Mutating a nanobody against a Microgenomates nucleotidase

The starting design is a 121-residue nanobody (VHH) that sits against helix, strand and loop residues of a nucleotidase from the Microgenomates group. All structures and binding effects described here are computed predictions, and none has been measured.

Target sequence: MKKPIKVGFDFDGVIAYNPARLVRAPISLFKRNILGVKKLSFFYPKTSVEKLMWKLVHNSSVFPGTGIELFKKMVTEEKIEAHLITARYGYLDTHLNNWLKKHRLENYFTSIHMNRENKQPHLFKEETIGKLNLNYFVEDNWDIVEYLSEKAKKRKSEKEKTRIFWIYNVIDTWFTPYENKFPNVGKAVEKIMKEEKLK

Starting nanobody: DVQLQESGGGSVQAGGSLTLSCTASGLVSDIFIHGWYRQAPGKERELIATINSSGVAIYKDSVQGRFIITRDNTGDNTKSTVTLQMNRLKPEDTAVYYCNTRQLFAPGPTWGQGTRVTVSS

The two are predicted to dock like this:
């Protein structure tokens, strides 16, 4: 049997359904187009009130994403080796752990990487993808997908290049051409199966 | 770091039972999953069962109902022990059995040395 394909998964919007995704697209467009924020920069809450508000936004991840059963099957059959990579800031660790246990998903991950040093999400994810030598990374945030895919273009070997898969919403996909875009985690996993000839 | 010690292997006739044990020591507070794998002669290592810190277990279909993984976290934060109760053993269960642990923030699991199980007809 071939070694399993190493796949990294973001948590919010990929493993977990995240209705806050509908709000993020307009905010990102506002930051880039109205405020002139061209350098990629993500909010970090500092006060107790800001941390509470940020926790409430992340608590919107209530249900497993569409196609999670195919994900579970591929992991159990050892076709995919799954790694969870979340840039949630470290004070949210308990919520993430409790959510994974509640939905019986913890056992499906070979490793779980949380942003305990509170790095910028795109930098944390880039570093972790490299440390894990991932074949694929599945992400829902277009700003991060754009960043990571641009970094991947600078690699000398196609075999060292991590494939960056985007989980879009309807609004985002209208304005953003990207080849490897999918409506949910199940469709992203299906594409990995086809590319790697898994059954 | 985490160190693993496996025990409980040996030989048994088909239909018999064995219990494997794996004790993790060291920095056990970061362990979120204990797992059991096996490697039959000439085959790749395969996952059999995992158990999380809350006692939730997931099994490979071929051992579902015959094997039981349990975790004992009796008050000692320096050790974590899991057992694999193997019932109604078949000759095809003959393999080297490995325990492993998955730790938060580690890139991959920590593996034991393996314990041999032989099931004779």
């Amino acid at each position: 049997m071939k070694k399993p394909i190493k796949v990294g998964f973001d948590f919010d919007g990929v493993i977990a359904y995240n209705p806050a995704r509908l709000v993020r697209a307009p905010i990102s467009l506002f930051k880039r187009n109205i405020l002139g924020v061209k350098k990629l920069s993500f909010f970090y809450p500092k006060t107790s009130v800001e941390k509470l508000m940020w926790k409430l936004v992340h608590n919107s991840s209530v249900f497993p994403g569409t196609g999670i059963e195919l994900f579970k099957k591929m992991v159990t059959e050892e076709k995919i080796e799954a790694h969870l990579i979340t840039a949630r800031y470290g004070y949210l660790d308990t919520h993430l752990n409790n959510w994974l246990k509640k939905h019986r998903l913890e056992n499906y991950f070979t490793s779980i990487h949380m942003n305990r040093e509170n790095k910028q999400p795109h930098l944390f994810k880039e570093e972790t993808i490299g440390k894990l030598n991932l074949n694929y990374f599945v992400e829902d945030n277009w700003d991060i997908v754009e960043y990571l895919s641009e970094k991947a273009k600078k690699r000398k070997s196609e075999k060292e290049k991590t494939r960056i898969f985007w989980i879009y919403n309807v609004i985002d996909t209208w304005f953003t051409p990207y080849e490897n875009k999918f409506p949910n985690v199940g469709k992203a996993v299906e594409k990995i199966m086809k590319e790697e000839k898994l059954k | 770091d985490v160190q693993l010690q496996e025990s409980g292997g040996g030989s048994v006739q088909a239909g018999g039972s064995l219990t494997l044990s794996c004790t993790a020591s060291g920095l056990v507070s970061d362990i979120f999953i204990h797992g059991w794998y096996r490697q039959a002669p000439g085959k790749e290592r395969e996952l059999i069962a995992t158990i999380n810190s809350s006692g939730v277990a997931i099994y490979k279909d071929s051992v579902q109902g015959r094997f039981i993984i349990t975790r004992d976290n009796t008050g000692d934060n320096t050790k974590s022990t899991v057992t694999l109760q193997m019932n109604r053993l078949k000759p095809e269960d003959t393999a080297v059995y490995y325990c492993n642990t998955r730790q938060l923030f580690a890139p991959g699991p920590t593996w034991g040395q393996g314990t041999r199980v032989t099931v004779s007809s």

Numbering runs sequentially along each chain, without an antibody scheme. The nanobody's three binding loops converge on target N107, through I33 of CDR1, T50, V56 and I58 of CDR2, and R102 of CDR3. Nearby, binder N52 and S53 hydrogen-bond to target E106 and K101, respectively. Binder F32, L104 and F105 meet the target strand around I112, while framework residues E44 and L47 reach target M1 and E78. This design is the first baseline, and any variant that outranks the baseline replaces it.

The first step is I58T, at a CDR2 isoleucine that rests against target N107 and Y108. The variant ranks far worse. It has no reliable placement on the target, so its contacts are unknown. Threonine is shorter and more polar, and probably cannot reproduce the isoleucine's packing.

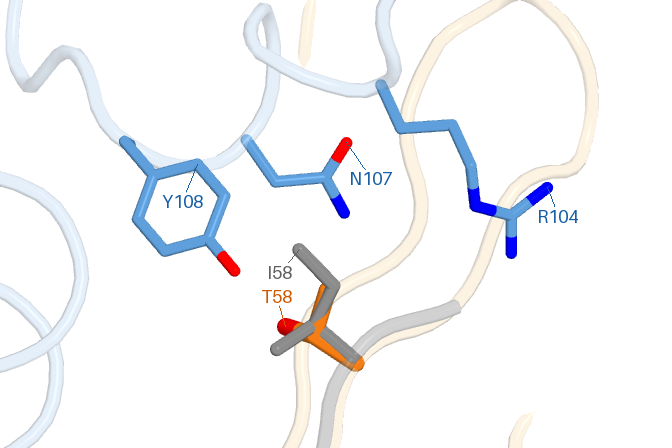
I58T laid onto the baseline pose near target R104, N107 and Y108, with the old side chain gray, the new one orange and target residues blue. Each close-up shows one of several predicted models, with close polar atoms joined by dashes; the text goes by what most predictions agree on, which may be fewer bonds.

T50S removes a methyl group from the CDR2 threonine that both hydrogen-bonds to target N107 and lies against it. The modelled interaction gets much weaker, and no dependable pose emerges. Serine keeps the hydroxyl, which suggests that the methyl supplies packing or helps orient the bond.

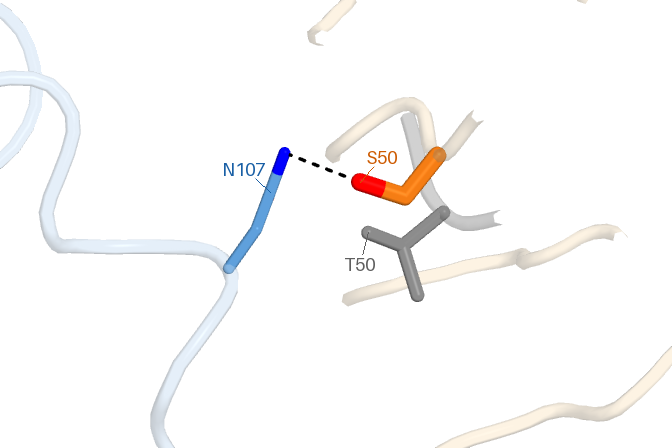
T50S beside target N107.

Also in CDR2, N52W puts tryptophan in place of the asparagine that hydrogen-bonds to target E106. This design ranks far worse and cannot be positioned with confidence. The large ring may crowd a site suited to a small polar group.

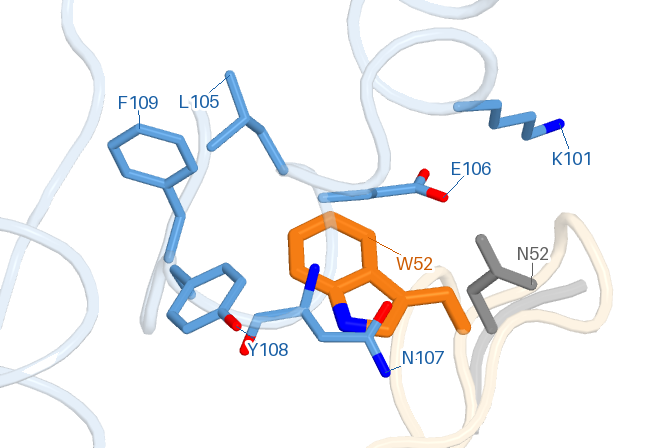
N52W laid onto the baseline pose, with target K101 and L105 through F109.

In CDR1, I33T changes a residue that leans on target N107. The result is a far weaker modelled interaction, with an uncertain pose. Either the loss of bulk or the added hydroxyl could be responsible.

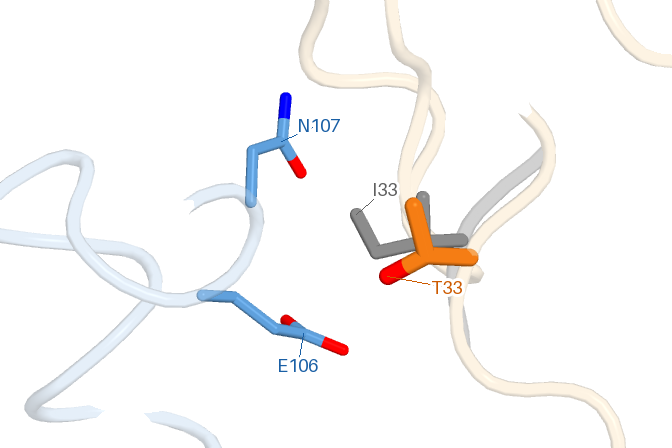
I33T with target E106 and N107.

The next step pairs T50S, at the threonine bonded to target N107, with F105W in CDR3. Binder F105 covers target M114 and R116 and shares a backbone hydrogen bond with target I112. The pair ranks worse than the baseline. W105 keeps the phenylalanine's contacts, while S50 hydrogen-bonds to target N107 but no longer packs against it. That loss fits the proposed role of the methyl, although the effect of F105W alone is untested.

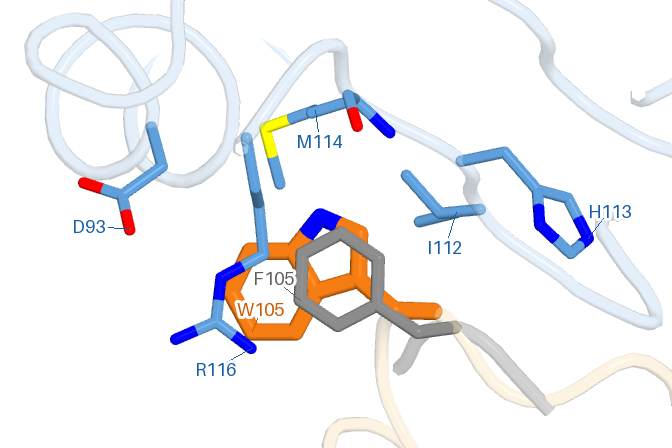
F105W among target D93, I112, H113, M114 and R116.

P107R and P109S together replace two CDR3 prolines. The first only grazes target H83, S111, H113 and L132, and the second brushes target T110. The modelled interaction becomes far weaker, leaving no trustworthy pose. Prolines restrict the backbone, so the loop may have lost its shape, but neither mutation can be singled out.

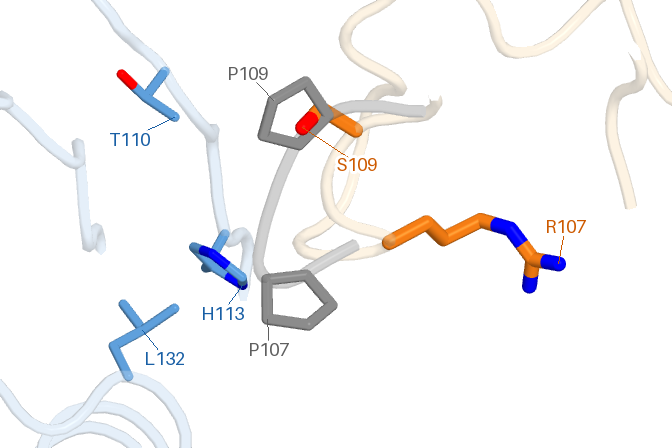
P107R and P109S laid onto the baseline pose near target T110, H113 and L132.

F105Y adds a hydroxyl to the CDR3 ring that lies on target M114 and R116. The variant ranks better and becomes the baseline. Y105 keeps those contacts and the backbone bond to target I112, and also reaches target H113, while binder R102 stops packing against target F109. Tyrosine plausibly suits this partly polar surface by combining a flat ring with a polar tip.

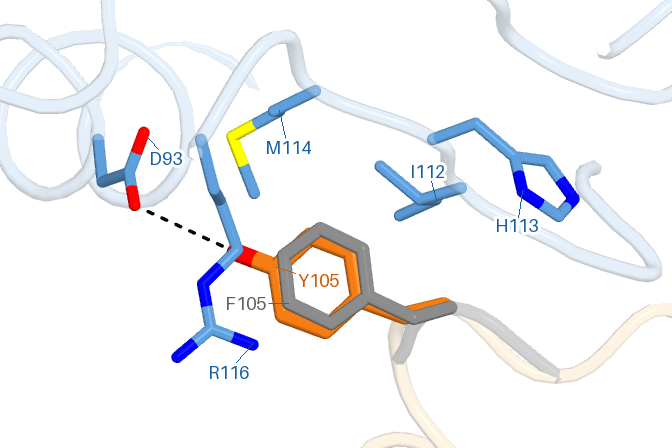
F105Y among target D93, I112, H113, M114 and R116.

I33V trims one carbon from the CDR1 isoleucine touching target N107. The modelled interaction gets stronger, and V33 joins Y105 in the baseline. Valine contacts both E106 and N107 of the target, and binder F32 gains a contact with target F109. Since valine and threonine are similar in size and shape, the I33T result probably reflects polarity more than lost bulk.

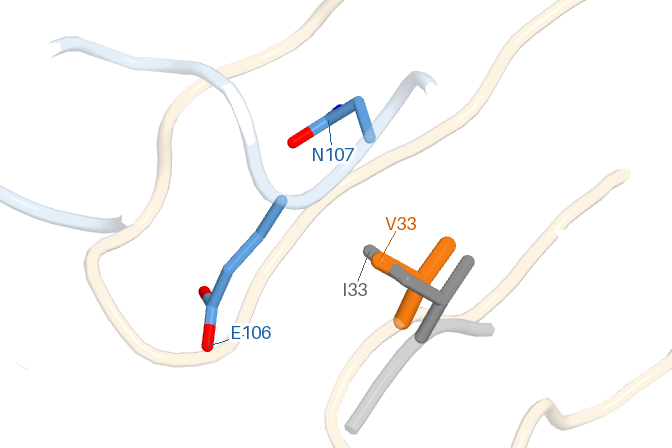
I33V with target E106 and N107.

In CDR3, L104S exchanges the leucine resting on target I112 for a small polar residue. It ranks worse and is set aside. Serine hardly reaches that isoleucine, so lost hydrophobic contact is the likely cost.

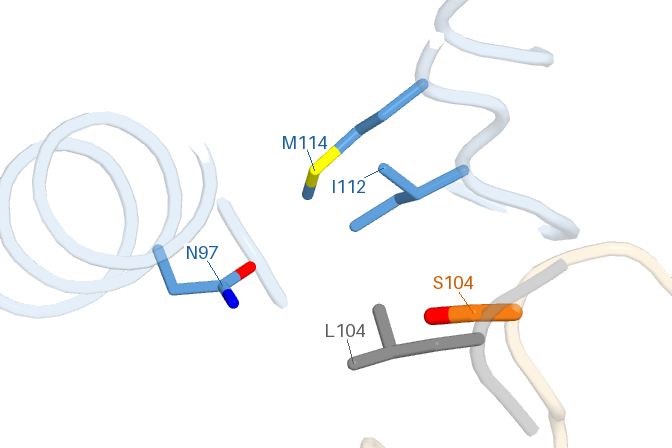
L104S near target N97, I112 and M114.

I31M and V56A are made together. I31, in CDR1, has no consistent target contact, while V56, in CDR2, touches target R104 and makes a backbone hydrogen bond to target N107. The modelled interaction strengthens, and both mutations enter the baseline. M31 now lies against target N97 and E106, and A56 keeps the backbone bond but gives up target R104.

The nanobody also shifts its pose. Binder D30 gains a salt bridge and a backbone hydrogen bond with target K101, and binder N52 gains a hydrogen bond to target N107, while binder F32 leaves target F109, S111 and I112. The longer methionine may offer a new foothold, or the smaller alanine may let the loops resettle. Their contributions cannot be separated.

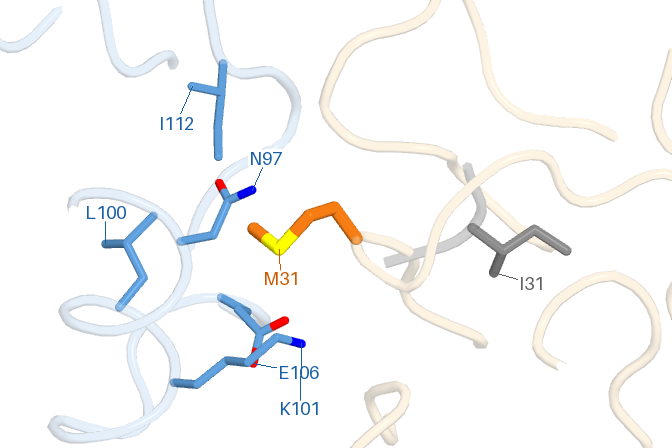
I31M, with the old binder laid onto the new pose, among target N97, L100, K101, E106 and I112.

H34M alters a CDR1 histidine that has no lasting contact with the target. The ranking is essentially unchanged, so the baseline keeps H34. Methionine finds no partner either, yet the salt bridge from binder D30 to target K101 disappears, as do the contacts of binder N52 with target N107. Those interactions may therefore contribute little.

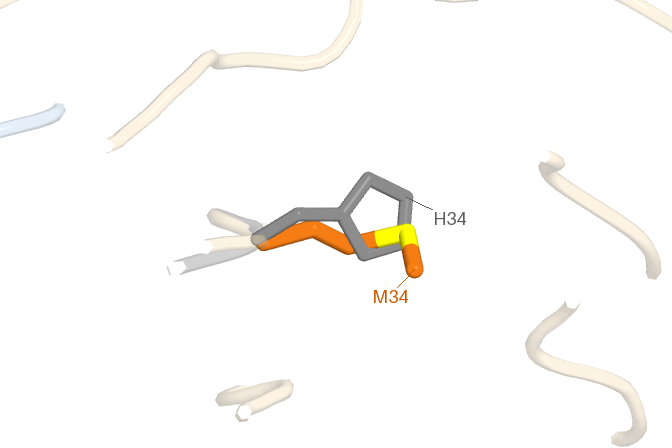
H34M, with no target residue close enough to draw.

L104M changes the CDR3 leucine, which in the shifted pose touches target E106 and I112 and pairs its backbone with the latter. Here the modelled interaction gets weaker. Methionine retains both interactions with target I112 but trades target E106 for F109. The contacts do not clearly explain the decline, though together with L104S it suggests that leucine's branched, nonpolar shape fits this spot.

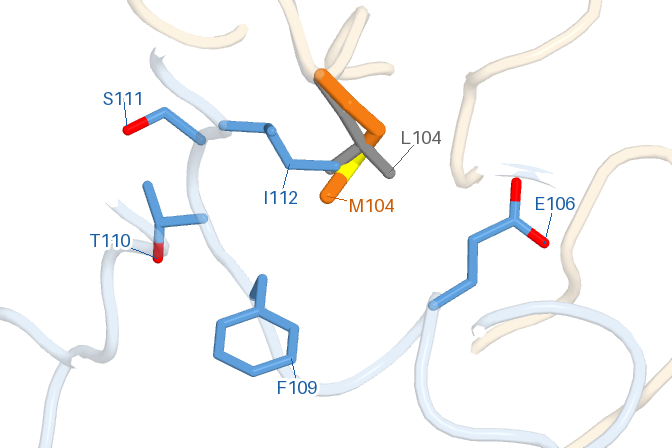
L104M with target E106 and F109 through I112.

Q103D introduces a negative charge at a CDR3 position with no regular target partner. The design ranks about level with the baseline and is not adopted. Aspartate also makes no steady contact, which probably explains the indifference.

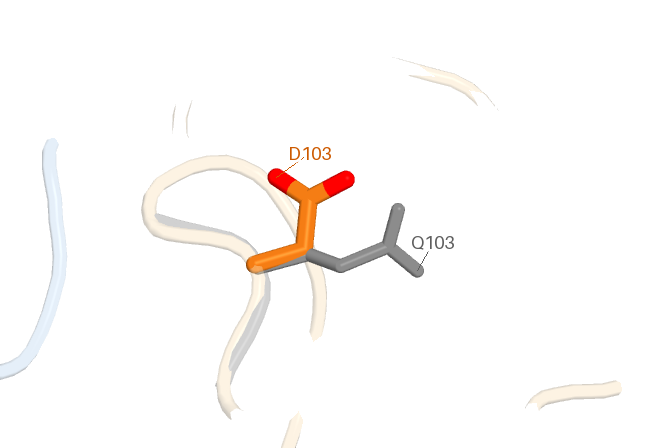
Q103D, with no target residue within drawing range.

P107G swaps a rigid CDR3 proline, now without any stable target contact, for flexible glycine. The modelled interaction stays much the same, and the baseline stands. Glycine does not engage the target either. Rigidity here thus seems dispensable, so the earlier double proline result more likely arises from the arginine, from P109S or from their combination.

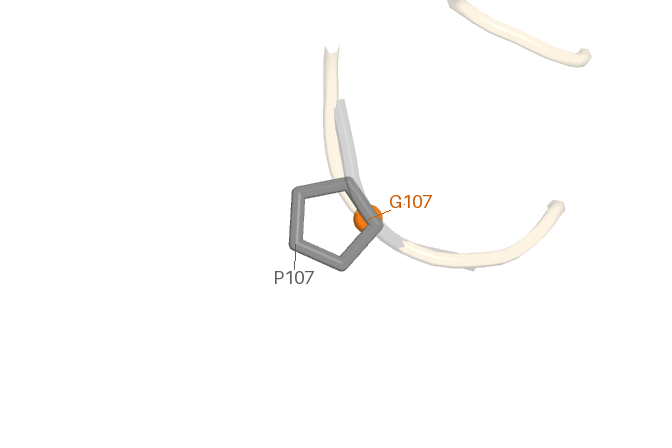
P107G, with no target residue near enough to show.

I58V shortens the CDR2 isoleucine lying against target N107 and Y108 while keeping it nonpolar. The variant ranks far worse, with no convincing placement. Because valine and threonine both fare badly, isoleucine's full length appears to matter here. The same substitution that helps at binder position 33 is costly at position 58.

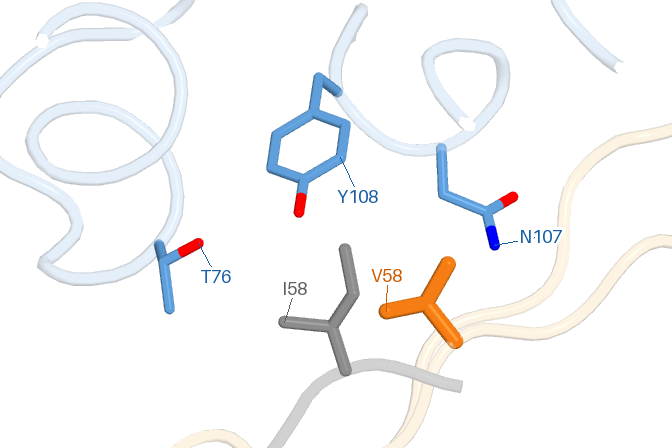
I58V near target T76, N107 and Y108.

The best design carries I31M, I33V, V56A and F105Y. It ranks far better than the start, and its interface is predicted with confidence.

Final nanobody: DVQLQESGGGSVQAGGSLTLSCTASGLVSDMFVHGWYRQAPGKERELIATINSSGAAIYKDSVQGRFIITRDNTGDNTKSTVTLQMNRLKPEDTAVYYCNTRQLYAPGPTWGQGTRVTVSS

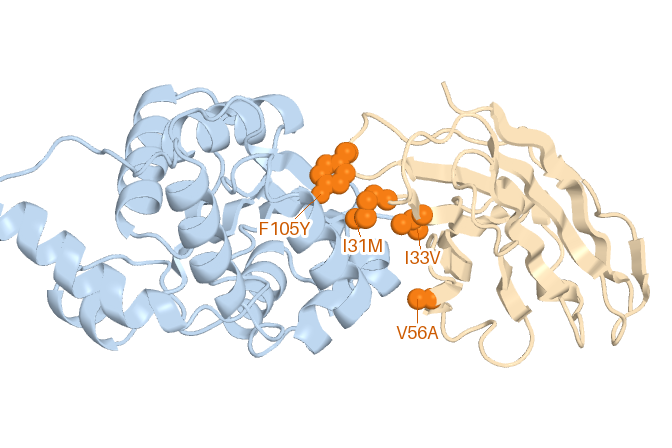
The final complex, with the target pale blue, the binder pale orange and the side chains that differ from the start as orange spheres.

The predictions favor a binder that surrounds target N107 with closely fitted side chains. On the nanobody, that means a small nonpolar valine at 33, threonine at 50, a compact hydrogen-bonding asparagine at 52 and a full isoleucine at 58, with R102 bonding to the target backbone at N107 and F109. Along the target strand, they favor leucine at binder position 104, against target I112, and tyrosine at 105, which in the final pose covers target I112 and M114 and hydrogen-bonds to target N97. Binder M31 and A56 are favored as a pair, and framework residues E44, L47 and K60 complete the interface at target M1 and E78.

The predictions disfavor shortening binder residues 50 or 58, making 33 polar, placing a bulky ring at 52, replacing L104 with serine or methionine, and combining P107R with P109S. Binder positions 34, 103 and 107 lack steady target contacts and tolerate the single mutations tried, with no predicted gain in binding.